Antibody Binding to an Arm DNA-Binding Domain

A surface that mixes lysines and arginines with exposed backbone and small nonpolar patches poses a chemical problem: a binder must fit its shape while compensating for the water it strips from polar groups. Here that surface belongs to an Arm DNA-binding domain-containing protein from Gammaproteobacteria, and the binder is an antibody Fv. All structures and binding effects described here are computed, not measured.

Target sequence: MQKSFRFTNSSIKALPANTDTKSTELEVSDTEVIGLKCLSGRTGNKRFLLRYTFHGTKKSISIGRFPEIDVGTARQIARRHKEAIALGNDPKAERDNYRAMPTLSEFFHLTYVPFIKRHKKS

Starting design: VH: QVQLVQSGAEVKKPGASVKVSCKASGYTFTSYAMNWVRQAPRQGLEWMGMIYPNNGDPRYAQKFKDRVTMTRDTSTSTVYMELSSLRSEDTAVYYCARFGIGSGEGYEHYWGQGTLVTVSS VL: DIVMTQTPLSLSVTPGQPASISCRSSESLLSIDGPIDLYWYLHKPGQPPQLLIHLASERASGVPDRFSGSGSGTDFTLKISRVEAEDVGVYYCMQDSGWYDTFGGGTKVEIK

Numbering is sequential along each chain rather than by an antibody scheme. Binder residues are marked heavy or light.

Problem: A candidate combines heavy I101->G and light D33->I. Is its predicted binding stronger or weaker than that of the starting design?

Solution: Much weaker. Heavy I101 in CDR-H3 rests against target A14 and L15, while light D33 in CDR-L1 makes a backbone hydrogen bond to target R75 and a salt bridge with R79. The candidate has no reliable modelled placement. Losing a nonpolar contact or a charge pair could each be costly, but their effects cannot be separated here. The starting design stays.

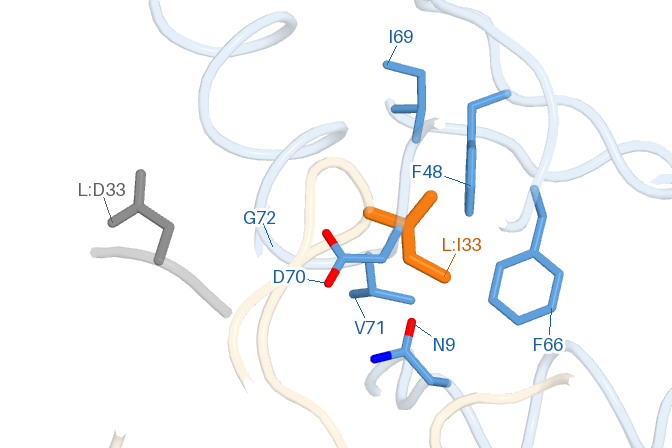
Light D33->I, with the old side chain gray, the new one orange, and target residues including N9, F66 and V71 blue. The close-ups each come from a single predicted structure, whose polar contacts are dashed; the description keeps to bonds found in a majority of the models.

Problem: What is the predicted effect of heavy A33->D on binding?

Solution: Negative. Heavy A33 in CDR-H1 lies against target A14, and their backbones share a hydrogen bond. The new contacts are uncertain, but such a close approach probably leaves little room for a larger, charged group that needs water. Alanine stays.

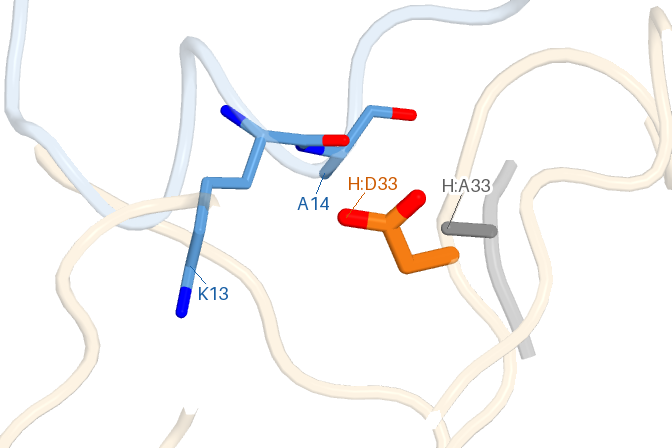
Heavy A33->D with target K13 and A14.

Problem: Would heavy S103->D be worth keeping for binding purposes?

Solution: Yes, predicted binding improves. The serine in CDR-H3 only grazes target F5 and R6, and aspartate grazes these and Q2. Elsewhere, heavy G102 gains a backbone hydrogen bond to target S11, and light D33 meets target Q76. A negative charge may suit the surroundings of target R6, although no salt bridge appears. This becomes the best design so far.

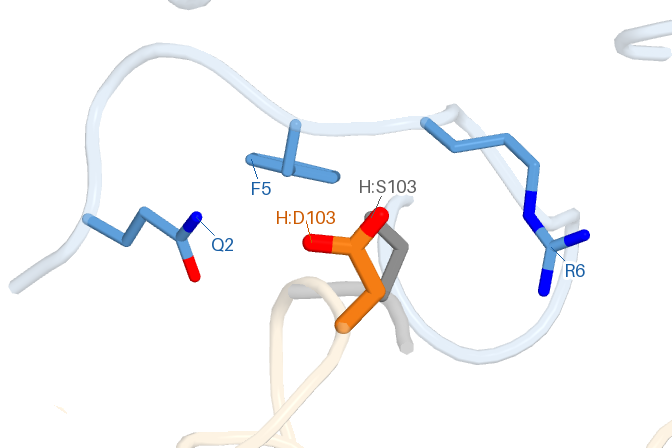
Heavy S103->D with target Q2, F5 and R6.

Problem: Pick the word for the predicted binding of the light G98->A candidate: stronger or weaker?

Solution: Weaker, by a wide margin. Light G98 in CDR-L3 hydrogen-bonds through its backbone to target K13, and with alanine the complex cannot be modelled with confidence. The added methyl group may crowd the interface or disfavor a backbone shape that glycine adopts easily. The edit is dropped.

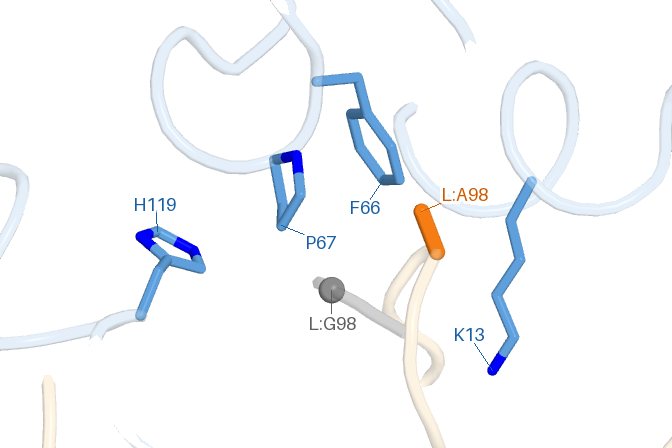
Light G98->A with target K13, F66 and P67.

Problem: What effect are light D37->E and light D101->S together expected to have on binding?

Solution: A strongly negative one. Light D37 in CDR-L1 hydrogen-bonds to the target N9 side chain and the backbone of N9 and S10. Light D101 in CDR-L3 forms a salt bridge with target K13. No dependable arrangement emerges after the edits. Glutamate keeps the charge but may overreach, while serine gives up the charge. Either could explain the decline, and neither is kept.

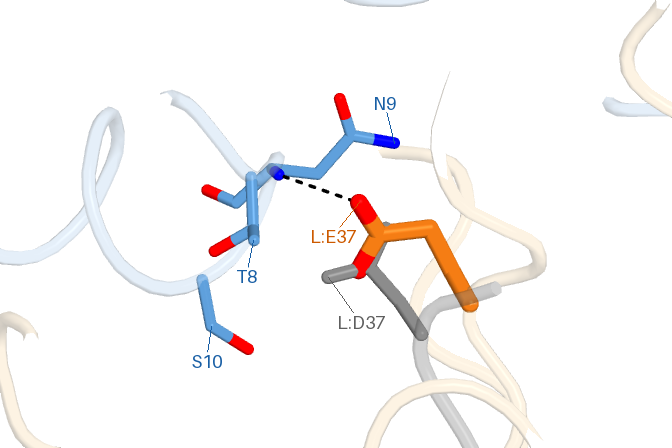
Light D37->E with target T8, N9 and S10.

Problem: Would heavy I101->W with light D101->H be worth adopting?

Solution: No, predicted binding falls sharply. In the best design so far, heavy I101 nestles among target F5, A14 and L15, and light D101 pairs with target K13. How the candidate would sit is unclear. Tryptophan may be too bulky, and histidine cannot supply a negative charge, though neither edit is tested alone.

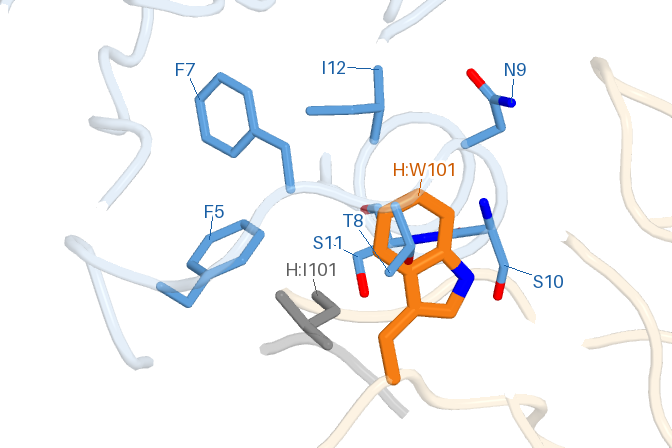
Heavy I101->W with target residues including F5, F7 and S11.

Problem: With heavy D57->H and heavy I101->V, is modelled binding stronger or weaker?

Solution: Neither; it is about equal. Histidine at heavy 57 in CDR-H2 leans on target T43 just as aspartate does. Valine loses isoleucine's steady contacts with target F5, A14 and L15, and the hydrogen bonds from heavy R59 to target T43 and heavy G102 to target S11 disappear. The contacts do not explain why these losses cost so little. Neither edit is carried forward.

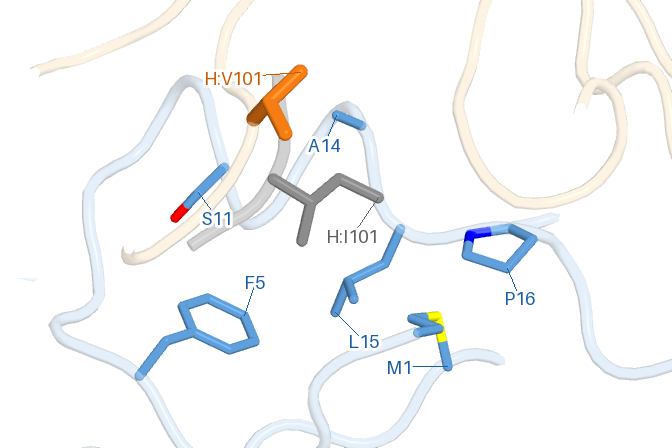
Heavy I101->V with target residues including F5, A14 and L15.

Problem: How does light G34->K affect predicted binding?

Solution: Negatively. Light G34 in CDR-L1 just brushes target G72 and R75, and the lysine's contacts cannot be assigned reliably. A long positive side chain may be crowded by this target helix or repelled by its R75, or the loop may need glycine's flexibility. Glycine stays.

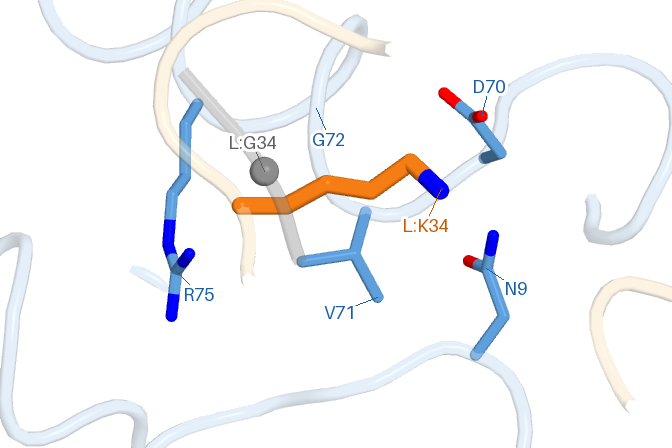
Light G34->K with target residues including G72 and R75.

Problem: If heavy N55->S were adopted, would it be worth keeping?

Solution: Yes, computed binding improves. Heavy N55 in CDR-H2 hydrogen-bonds to the backbone of target R42, whereas serine only skims target A17, T19 and R42. The contacts do not account for the gain, though a smaller polar residue may fit the loop more easily. The edit joins heavy D103 in the best design so far.

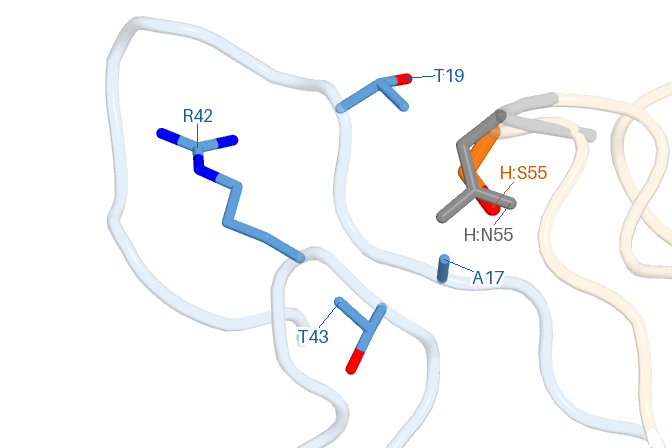
Heavy N55->S with target A17, T19, R42 and T43.

Problem: A candidate carries heavy Y107->R and light S97->K. Is its predicted binding stronger or weaker?

Solution: Much stronger. Light S97 in CDR-L3 has only glancing contact with target N9 and F66, but lysine reaches target D70 to form a salt bridge. Heavy Y107 in CDR-H3 scarcely meets target S10 and S11, and arginine there lies near target R6, a potentially repulsive pairing. Meanwhile heavy D103 gains hydrogen bonds to target Q2 and settles against F5, while heavy N54 loses its packing against target A17. The salt bridge is a plausible contributor, but neither edit can be credited alone. Both enter the best design so far.

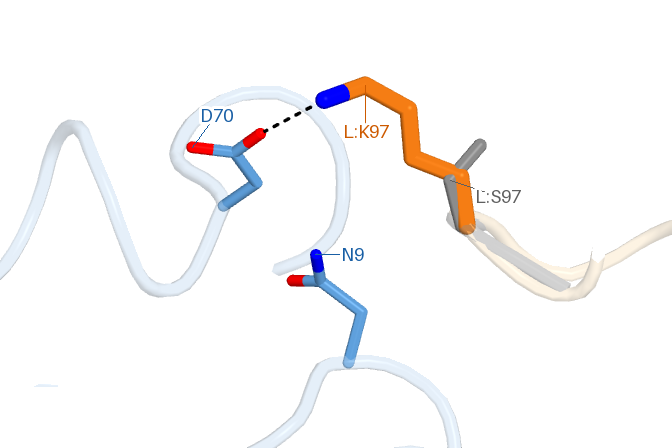
Light S97->K with target N9 and D70.

Problem: What is the predicted effect of light D33->G on binding?

Solution: Neutral. Glycine keeps the backbone hydrogen bond to target R75 but gives up packing there and the salt bridge with R79. New contacts may compensate: light S31 meets target G72, light I32 makes a backbone hydrogen bond to target Q76, and light D37 rests on target T8. The salt bridge thus appears dispensable in this setting, but with no clear gain, aspartate stays.

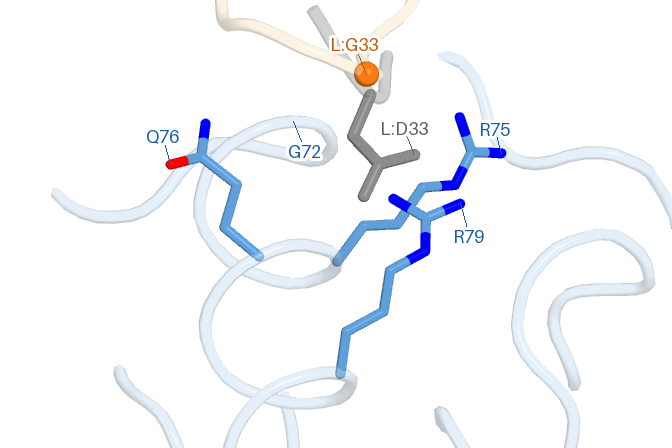
Light D33->G with target G72, R75, Q76 and R79.

Problem: Is heavy G102->R worth keeping for binding purposes?

Solution: Not especially; predicted binding barely changes. Arginine trades glycine's backbone hydrogen bond to target S11 for contact with M1 and F5. Among other shifts, heavy G100 gains a backbone hydrogen bond to target S10, heavy Y52 loses its bond to target K46, and heavy I101 loses its packing against target F5 and A14. Gains and losses seem to cancel, and the edit is left out.

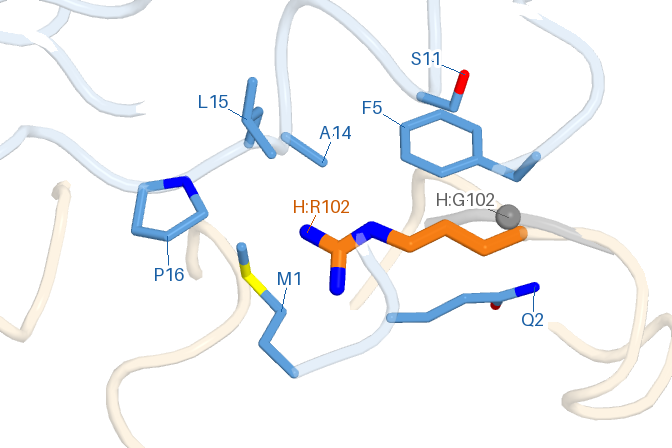
Heavy G102->R with target residues including M1, F5 and S11.

Problem: Does heavy S31->D make computed binding stronger or weaker?

Solution: Neither; it stays about level. Heavy S31 in CDR-H1 lightly touches target M1, A14 and P16. Aspartate lies against target M1 and hydrogen-bonds to its backbone, but a bond to a possibly mobile chain end may be worth little. Serine is retained.

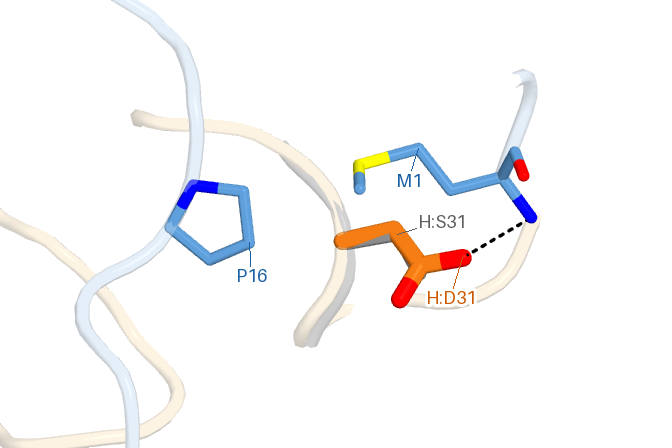
Heavy S31->D with target M1 and P16.

Problem: What effect do heavy Y52->A and light P35->L have on predicted binding?

Solution: A large negative one. Heavy Y52 in CDR-H2 fits against target L15, P16 and G44 and hydrogen-bonds to target K46 and the K13 backbone. Light P35 in CDR-L1 sits on target T8 and V71. The candidate yields no trustworthy binding geometry. Alanine removes the ring and hydroxyl, while leucine may reshape a loop that proline restrains, so either could be responsible. Both are rejected.

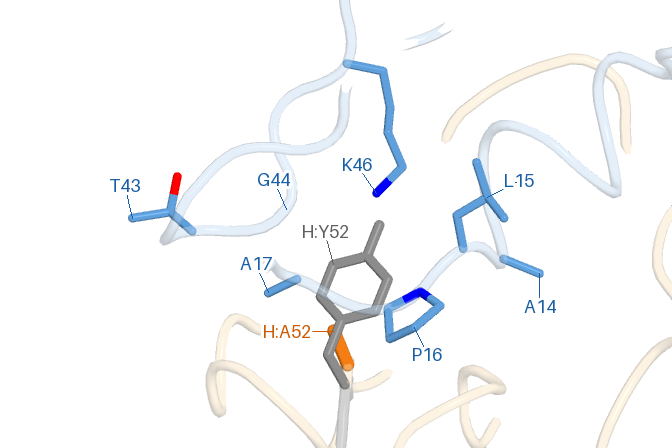
Heavy Y52->A with target residues including L15, P16, G44 and K46.

The best design overall carries heavy N55->S, heavy S103->D, heavy Y107->R and light S97->K, and is predicted to bind far better than the start.

Final design: VH: QVQLVQSGAEVKKPGASVKVSCKASGYTFTSYAMNWVRQAPRQGLEWMGMIYPNSGDPRYAQKFKDRVTMTRDTSTSTVYMELSSLRSEDTAVYYCARFGIGDGEGREHYWGQGTLVTVSS VL: DIVMTQTPLSLSVTPGQPASISCRSSESLLSIDGPIDLYWYLHKPGQPPQLLIHLASERASGVPDRFSGSGSGTDFTLKISRVEAEDVGVYYCMQDKGWYDTFGGGTKVEIK

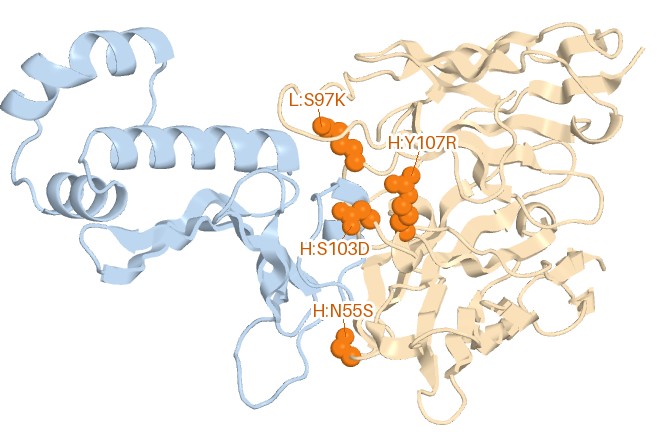
The final complex, with the target pale blue, the binder pale orange, and side chains that differ from the start as orange spheres.

The predictions favor a binder that wraps the target stretch from T8 to P16 with matched charges and a close fit. Acidic light D96 and D101 pair with target K13, light E58 with target R6, and basic light K97 with target D70. The short carboxylate of light D37 engages target N9 and S10, while heavy Y52, heavy I101, light P35 and light W99 supply aromatic or aliphatic packing. These roles rest on modelled contacts and, for some, paired edits. Single edits support aspartate at heavy 103 and serine at heavy 55.

The predictions favor keeping heavy A33, light G34 and light G98 small, and caution against adding bulk or charge there. Heavy 31, heavy 102 and light 33 each tolerate a substitution without clear benefit, so an extra contact alone is no reason to expect tighter binding.